# Reading an antibody–toxin interface, mutation by mutation

Target, a toxin or one domain of it: MGIRWTASAAKHGVDREDALNAILHQIYHVEQFDEPRVDPGTRPDLFIGPARDGLRILEVMAVITPPSDLLIFHVMEARQKILDIAERETEK

Starting antibody Fv: VH: QVQLVQSGAEVKKPGSSVKVSCKASGYTYPFATISWVRQAPGQGLEWIGGISLFFGIPNYNAKFQGRVTITVDKSTTTAYMELSSLRSEDTAVYFCARPGTLTRRNTNDVWGQGTTVTVSS VL: DIQMTQSPSSLSASVGDRVTITCKASQSIYSFLAWYQQKPGKAPKFLIYAAKRLSSGVPDRFSGSGSGTDFTLTISSLQPEDFATYFCQQRASARLTFGQGTKLEIK

Here is the predicted structure of the unmutated complex.
């Protein structure tokens, strides 16, 4: 099991430990959320979950290589449009 | 489907320790956690702590910090909760639960059957 | 730590009544609240997640509402099988906390 991070994952200044916390304590997980964004061209997943202090909700995007290897390329405070998409994708 | 099966009831003396197991079977979501929750007779639900199944990272309710250890055996997908320095107020039913993750395929919690721990002289 | 306060502590009602249970959080938890039903001697049963979404198999007489700090569980027409204790739980942090519970007694 491995976790890797692209340079873009740091763009919004969110600590890696907070991004990991959001994945481990996720509220939403949307599989194959978006078009391929990074090599190897696999569609990324979206995780919505809390930062460690519970004061922020984060959106985290990662490419998952089964069974559980992660390449995290996007982390920021969750945008309302992304929360709305996550809710819609899980309501069915 | 995922099932959580807990170890059997325990009767313990004050000052001793108890270790309760929770074996997960069936579908295994790789980012799953197991939470431990207890309920004393006639009381509400109290979260003790939890652990990520595949990362093995525990977190604890501060009330229990120093007395509780939560571990996981990844090869058997079994979580353990050990509570030390037992007192009579630790008498409770101890549940393990896998909190639901909102996905297209799985939104529901899974709860173990509960393990009764009785602490008495 | 996020404190969850339920009211009332207990409630008596008749079959067919509309009942409302409230839950307050000590800080915003957005919509990340779950409701559970627990009958004596049983594990809690998951009713509602994300404040308003019904878990699979839950009758539509149950509904949830609220966001931020104030949340409500409503049973629109109480049935005999709804006798139970109800708990809210926040899921906005890694440290999960429960309300103290509301015991619903059916007359």
């Amino acid at each position: 099991m491995g976790i890797r991070w692209t340079a873009s994952a740091a763009k919004h200044g969110v600590d890696r430990e907070d991004a990991l916390n959001a994945i481990l304590h996720q509220i939403y997980h949307v599989e194959q959320f978006d078009e391929p964004r990074v090599d190897p061209g696999t569609r990324p997943d979206l995780f919505i979950g809390p930062a460690r202090d519970g004061l922020r909700i984060l959106e985290v995007m990662a490419v998952i290589t089964p069974p559980s290897d992660l390449l995290i390329f996007h982390v920021m405070e969750a945008r309302q449009k992304i929360l709305d998409i996550a809710e819609r994708e899980t309501e069915k | 489907q995922v099932q959580l099966v807990q170890s059997g009831a325990e009767v313990k003396k004050p000052g001793s320790s108890v270790k309760v197991s929770c074996k997960a079977s069936g579908y295994t979501y790789p980012f799953a956690t197991i939470s431990w929750v207890r309920q004393a007779p006639g009381q509400g639900l109290e979260w003790i702590g939890g652990i990520s199944l595949f990362f093995g990272i525990p977190n604890y309710n501060a009330k229990f910090q120093g007395r509780v250890t939560i571990t996981v055996d990844k090869s058997t997908t079994t979580a353990y909760m050990e509570l030390s320095s037992l007192r009579s107020e630790d008498t409770a039913v101890y549940f393990c639960a896998r909190p639901g993750t909102l996905t297209r395929r799985n939104t529901n919690d899974v709860w173990g059957q509960g393990t009764t721990v009785t602490v008495s002289s | 730590d996020i404190q969850m306060t339920q009211s009332p502590s207990s409630l008596s009602a008749s079959v067919g009544d509309r009942v409302t249970i409230t839950c307050k959080a000590s800080q915003s938890i957005y919509s990340f609240l779950a409701w559970y039903q627990q009958k004596p001697g049983k594990a809690p049963k998951f009713l509602i997640y994300a404040a308003k979404r019904l878990s699979s198999g839950v009758p539509d007489r149950f509904s949830g509402s609220g966001s931020g700090t104030d949340f409500t569980l409503t049973i629109s027409s109480l049935q005999p099988e709804d006798f139970a204790t109800y708990f809210c739980q926040q899921r906005a942090s890694a440290r999960l906390t429960f309300g103290q519970g509301t015991k619903l007694e059916i007359k």

The site centred on a target strand carrying Ile27, Tyr28 and His29, preceded by Leu24, His25 and Gln26. It also took in a hydrophobic patch (Ile23, Phe47, Ile64, Leu70) and an acidic stretch around Thr90 (Glu87, Glu89, Glu91).

Antibody residues carry H: or L: for the heavy or light chain, target residues have no prefix, and numbering is sequential along each chain. All complexes were modelled and all binding outcomes predicted from them, so nothing was measured. Each design was compared with the parent sequence, meaning the best one so far.

## 1. H:Threonine 101 to asparagine

With asparagine in place, predicted binding stayed level. H:Thr101 in CDR-H3 had rested against Gln26, whereas asparagine only grazed Gln26, Ile27 and His29. That packing seemed to matter little here, and threonine stayed.

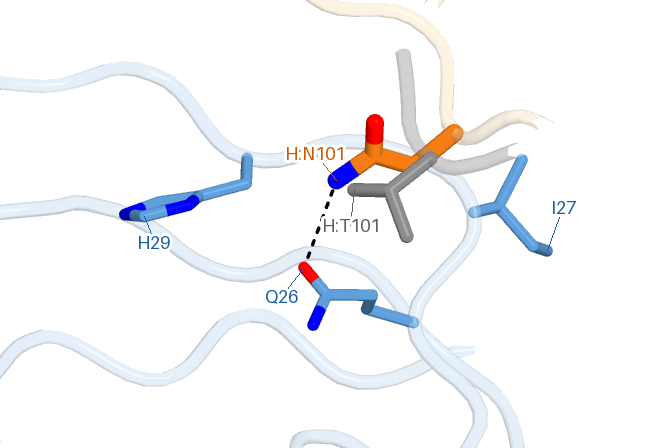
H:Threonine 101 (gray) to asparagine (orange), with target residues Gln26, Ile27 and His29 in blue. Here and below, any dashes link polar atoms that lie close in one sampled model; a bond that most other predictions lack is treated as absent in the text.

## 2. L:Alanine 92 to isoleucine

This mutant was predicted to bind much as the parent sequence did. Alanine in CDR-L3 had scarcely reached Pro50, Gly54 and Ile57. Isoleucine packed against Ile57 without evident benefit and was not kept.

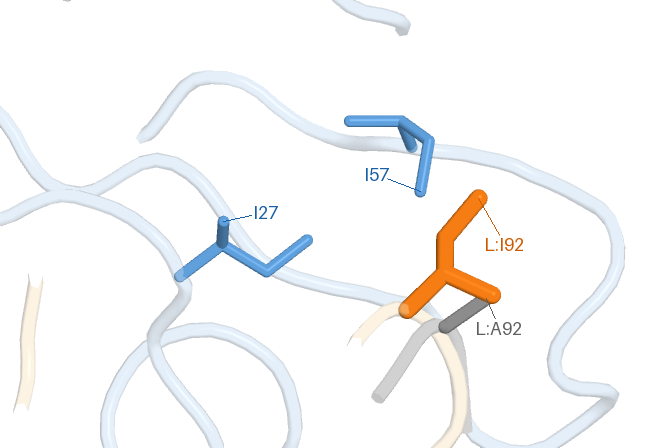
L:Alanine 92 to isoleucine, beside Ile27 and Ile57.

## 3. H:Threonine 103 to phenylalanine, L:glutamine 27 to histidine, L:arginine 53 to isoleucine

Together, these mutations produced predicted binding equivalent to the parent's. H:Phe103 added contact with Glu31 and H:Pro30 met Ser68, while L:His27 remained peripheral. However, L:Ile53 gave up arginine's hydrogen bonds to Thr90, H:Thr101 eased off Gln26, and H:Leu102 lost its backbone bond to Ile27. Gains and losses may have cancelled, and the parent was retained.

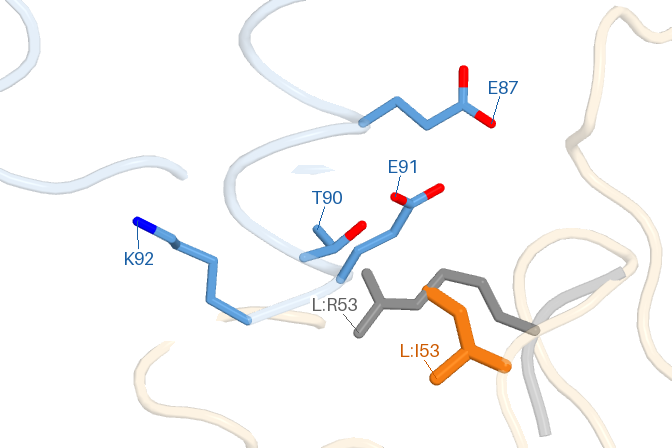
L:Arginine 53 to isoleucine, near Glu87, Thr90, Glu91 and Lys92.

## 4. L:Alanine 94 to serine

The binder with serine outbound the parent sequence in the prediction and replaced it. Both residues lay against His25, so the contacts did not explain the gain. A hydroxyl may simply have suited this polar neighbourhood.

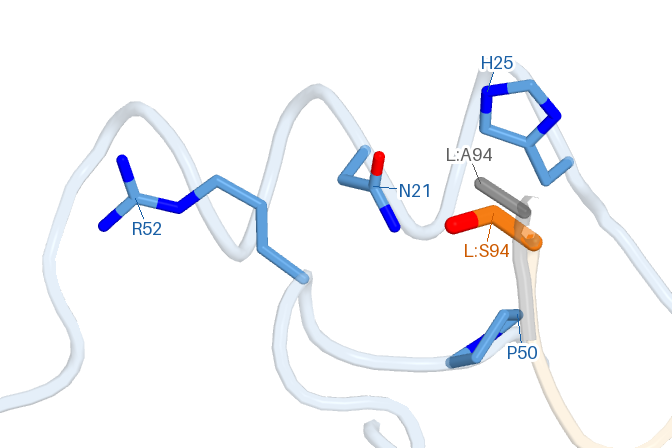
L:Alanine 94 to serine, with Asn21, His25, Pro50 and Arg52.

## 5. L:Phenylalanine 32 to tryptophan

What tryptophan produced was far weaker predicted binding. L:Phe32 in CDR-L1 had nestled against Ile27, Tyr28 and Ile57, but the mutant could not be placed reliably on the target. The larger ring perhaps did not fit, and phenylalanine stayed.

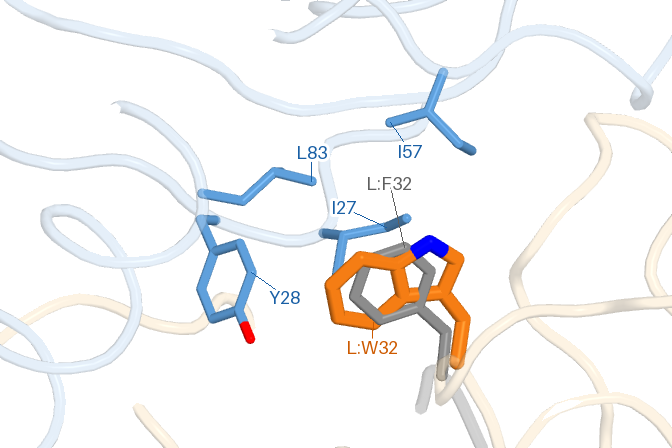
L:Phenylalanine 32 to tryptophan, among Ile27, Tyr28, Ile57 and Leu83.

## 6. H:Threonine 33 to arginine

For this variant, binding was expected to increase relative to the parent sequence. Threonine in CDR-H1 had only brushed Leu24. Arginine hydrogen-bonded to the Leu24 backbone and lay along His25, probably because its length brought a donor within reach. L:Ser94 also gained a hydrogen bond to Asn21. The mutation was carried forward.

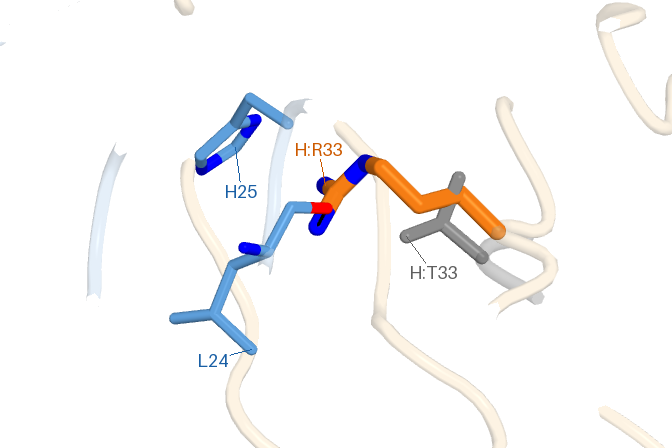
H:Threonine 33 to arginine, beside Leu24 and His25.

## 7. H:Arginine 105 to tyrosine

With tyrosine in place, computed binding held steady. A salt bridge to Glu31 gave way to a hydrogen bond and packing with the same residue, apparently an even exchange. Arginine was retained.

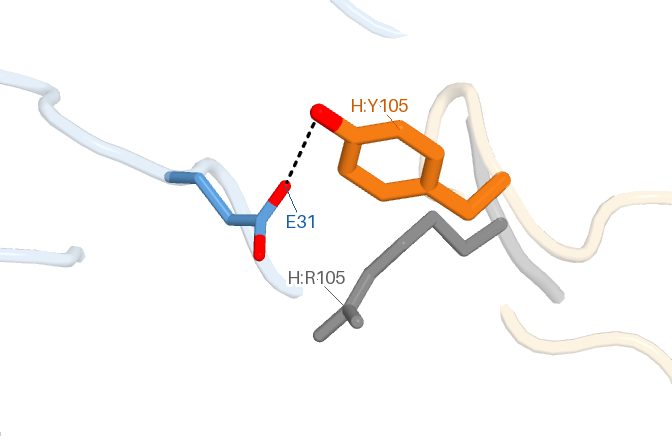
H:Arginine 105 to tyrosine, next to Glu31.

## 8. L:Alanine 92 to serine

The serine mutant was expected to bind about as avidly as the parent sequence. Like alanine, it merely skimmed Ile27, Pro50 and Ile57, although H:Leu102 lost its backbone bond to Ile27. Since isoleucine had also been neutral, the position looked tolerant. Alanine stayed.

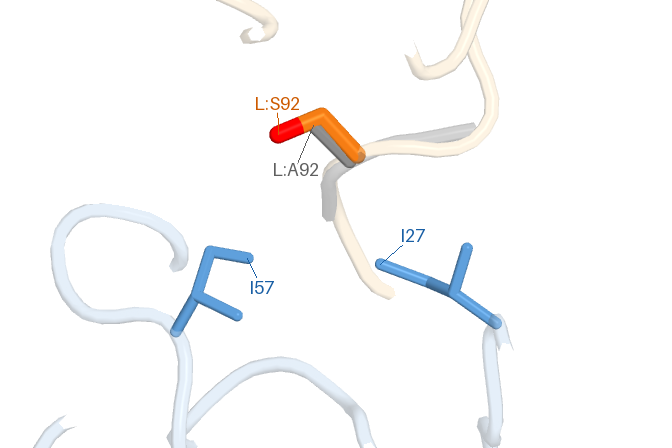
L:Alanine 92 to serine, beside Ile27 and Ile57.

## 9. L:Serine 94 to aspartate

Compared with the parent sequence, aspartate gave equivalent predicted binding. It preserved the Asn21 hydrogen bond and His25 contact, while L:Arg53 gained a bond to the Glu87 backbone. Either short polar side chain seemed adequate, and serine remained.

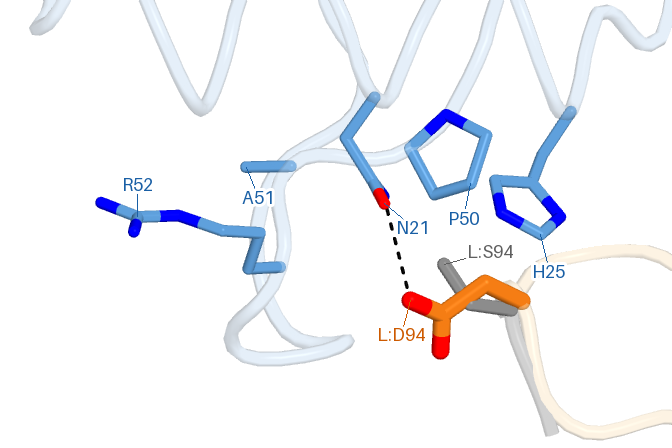
L:Serine 94 to aspartate, with Asn21, His25 and Pro50 through Arg52.

## 10. H:Leucine 102 to isoleucine

The binder with isoleucine was predicted to outbind the parent sequence by a wide margin. Both isomers packed against Tyr28 and Thr90 and bonded backbone to backbone with Ile27. Isoleucine also restored a backbone bond to His29, seen at the start but absent from the parent. Its neighbour H:Thr101 gained a hydrogen bond to Gln26 and contact with Tyr28 and His29.

Beta-branched residues favor extended backbones, so isoleucine plausibly helped CDR-H3 pair with the target strand. This design became the parent.

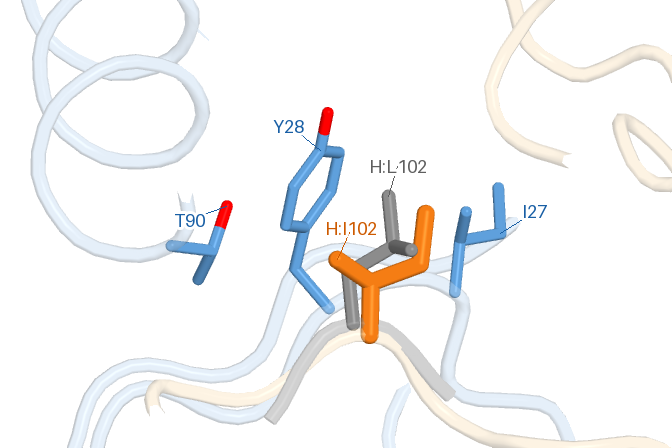
H:Leucine 102 to isoleucine, with Ile27, Tyr28 and Thr90.

## 11. H:Threonine 103 to glutamate, L:tyrosine 30 to leucine, L:serine 94 to arginine

What this combination produced was much weaker predicted binding, and it was dropped. In the parent, H:Thr103 had contacted His29, L:Tyr30 had covered Ile57 and Leu83, and L:Ser94 had engaged Asn21 and His25. The mutant yielded no trustworthy bound arrangement, and no single mutation could be blamed.

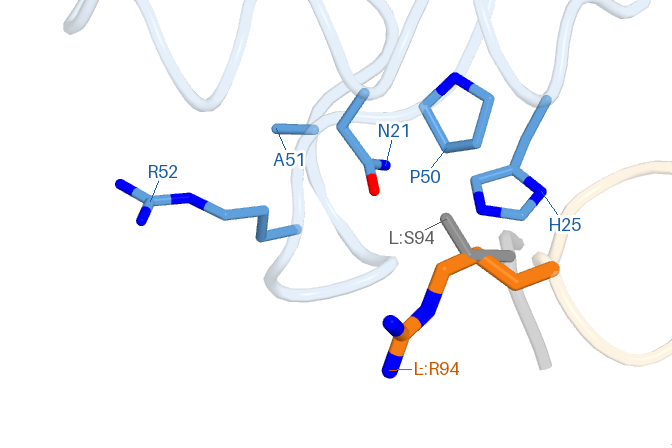
L:Serine 94 to arginine, with Asn21, His25 and Pro50 through Arg52.

## 12. H:Phenylalanine 54 to leucine, H:proline 99 to phenylalanine, L:serine 55 to alanine

Once these mutations were made, binding was expected to increase, and all were carried forward. H:Phe54 in CDR-H2 had hardly reached Met1, whereas leucine settled against Ser68. The other two positions made no lasting target contact before or after, though they might have influenced loop shape. The gain could be credited only to the set.

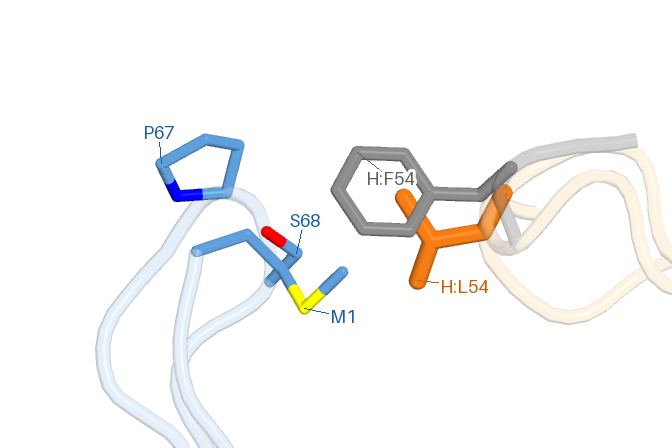
H:Phenylalanine 54 to leucine, near Met1, Pro67 and Ser68.

## 13. H:Asparagine 59 to aspartate

With aspartate in place, modelled binding stayed level. Both residues leaned on His25, suggesting that the charge mattered little. Elsewhere, H:Arg33 gained packing with Leu24 and H:Phe31 lost it with Ile23. Asparagine was kept.

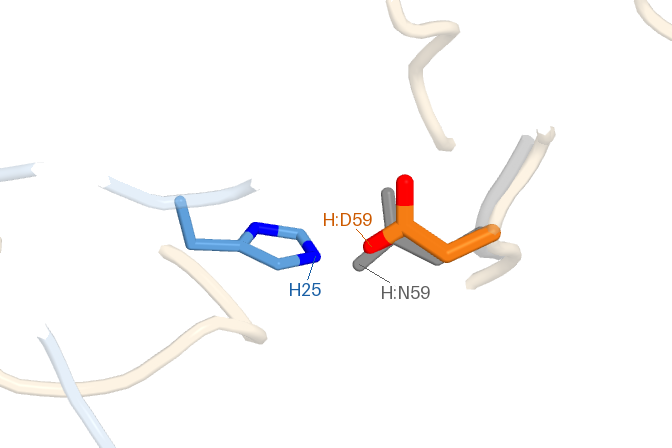
H:Asparagine 59 to aspartate, beside His25.

## 14. L:Arginine 53 to glutamate

This mutant was predicted to bind far less avidly than the parent sequence. Arginine in CDR-L2 had hydrogen-bonded to the Thr90 side chain and the backbones of Glu87 and Thr90. Glutamate instead placed negative charge near Glu87 and Glu91. The bonds from H:Thr101 to Gln26 and from H:Arg104 to the Glu31 backbone also vanished.

Isoleucine had been tolerated here in design 3, albeit alongside other mutations, so repulsion was a likelier cause than the loss of arginine's bonds alone. Arginine stayed.

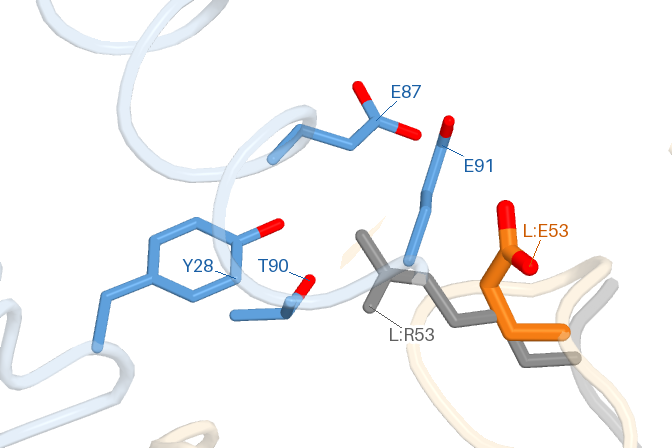
L:Arginine 53 to glutamate, with Tyr28, Glu87, Thr90 and Glu91.

## 15. H:Isoleucine 102 to arginine, H:arginine 105 to asparagine, L:tyrosine 30 to threonine

Against the parent sequence, these mutations produced far looser predicted binding and were discarded. H:Arg102 kept the backbone pairing and formed a salt bridge with Glu87, while L:Arg53 bridged to Glu87 and Glu91. Yet L:Thr30 no longer reached Ile57 or Leu83, H:Phe31 and H:Thr101 lost hydrogen bonds to Gln26, and H:Thr101 left His29. H:Asn105 forfeited only a faint contact with Lys92. The added salt bridges apparently could not offset the combined losses.

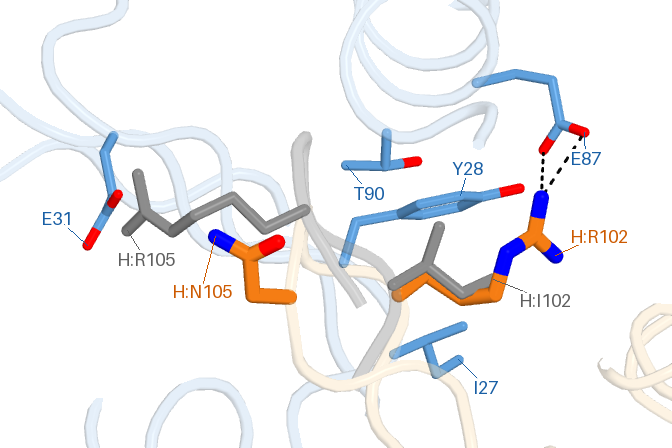
H:Isoleucine 102 to arginine and H:arginine 105 to asparagine, with Ile27, Tyr28, Glu31, Glu87 and Thr90.

## 16. H:Phenylalanine 31 to tyrosine, H:arginine 104 to methionine, L:phenylalanine 32 to isoleucine

This binder was predicted to fall far short of the parent sequence, which was retained. H:Tyr31 bonded to the Ser68 backbone but lost Ile23, H:Met104 gave up the Glu89 salt bridge and Glu31 backbone bond, and L:Ile32 lost Tyr28. Despite new packing at Glu87 and Thr90, CDR-H3 also shed its bonds to Gln26 and Ile27. The individual costs could not be separated.

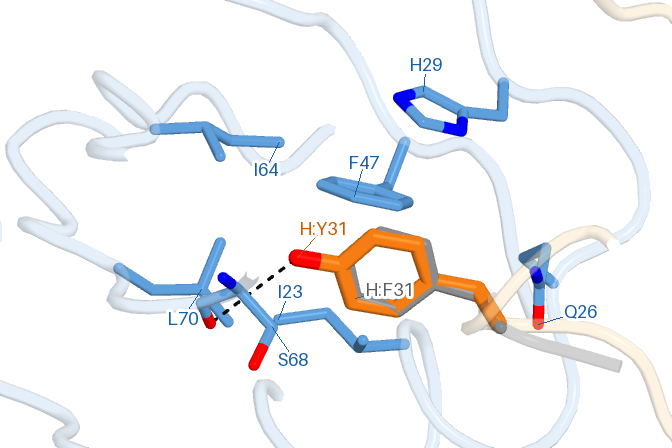
H:Phenylalanine 31 to tyrosine, among Ile23, Gln26, His29, Phe47, Ile64, Ser68 and Leu70.

## What the target favored

Design 12 was best overall, with a confidently modelled interface and far stronger predicted binding than the start. It carried H:Arg33, H:Leu54, H:Phe99, H:Ile102, L:Ala55 and L:Ser94.

Its sequence: VH: QVQLVQSGAEVKKPGSSVKVSCKASGYTYPFARISWVRQAPGQGLEWIGGISLLFGIPNYNAKFQGRVTITVDKSTTTAYMELSSLRSEDTAVYFCARFGTITRRNTNDVWGQGTTVTVSS VL: DIQMTQSPSSLSASVGDRVTITCKASQSIYSFLAWYQQKPGKAPKFLIYAAKRLASGVPDRFSGSGSGTDFTLTISSLQPEDFATYFCQQRASSRLTFGQGTKLEIK

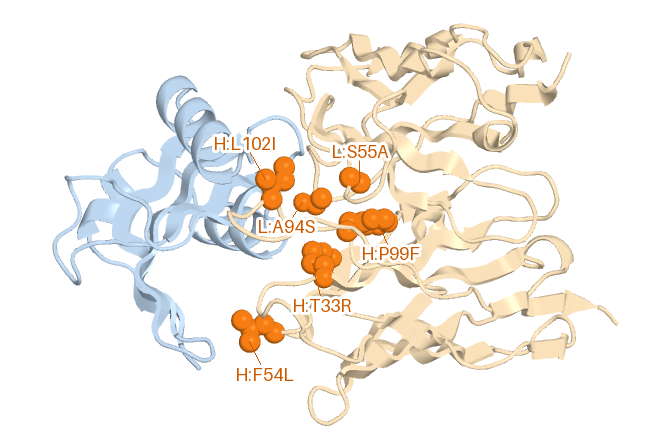
The whole complex, with the target pale blue, the binder pale orange and side chains that differ from the start as orange spheres.

The predictions favored a CDR-H3 paired backbone to backbone with Ile27 and His29, with beta-branched, hydrophobic H:Ile102 against Tyr28 and Thr90. Aromatic rings surrounded it: H:Phe31 on the hydrophobic patch, L:Phe32 on Ile27 and Tyr28, and L:Tyr30 on Ile57 and Leu83. At the polar contacts, they favored a long donor at H:33 for the Leu24 backbone, a short polar residue at L:94 near Asn21, and arginine over glutamate at L:53.

The clearest things to avoid were negative charge at L:53 and tryptophan's bulk at L:32. Designs that replaced the H:31 or L:30 rings also fared poorly, though always alongside other mutations. Extra packing at L:92 brought no predicted benefit, and new salt bridges appeared a poor trade for existing packing and hydrogen bonds.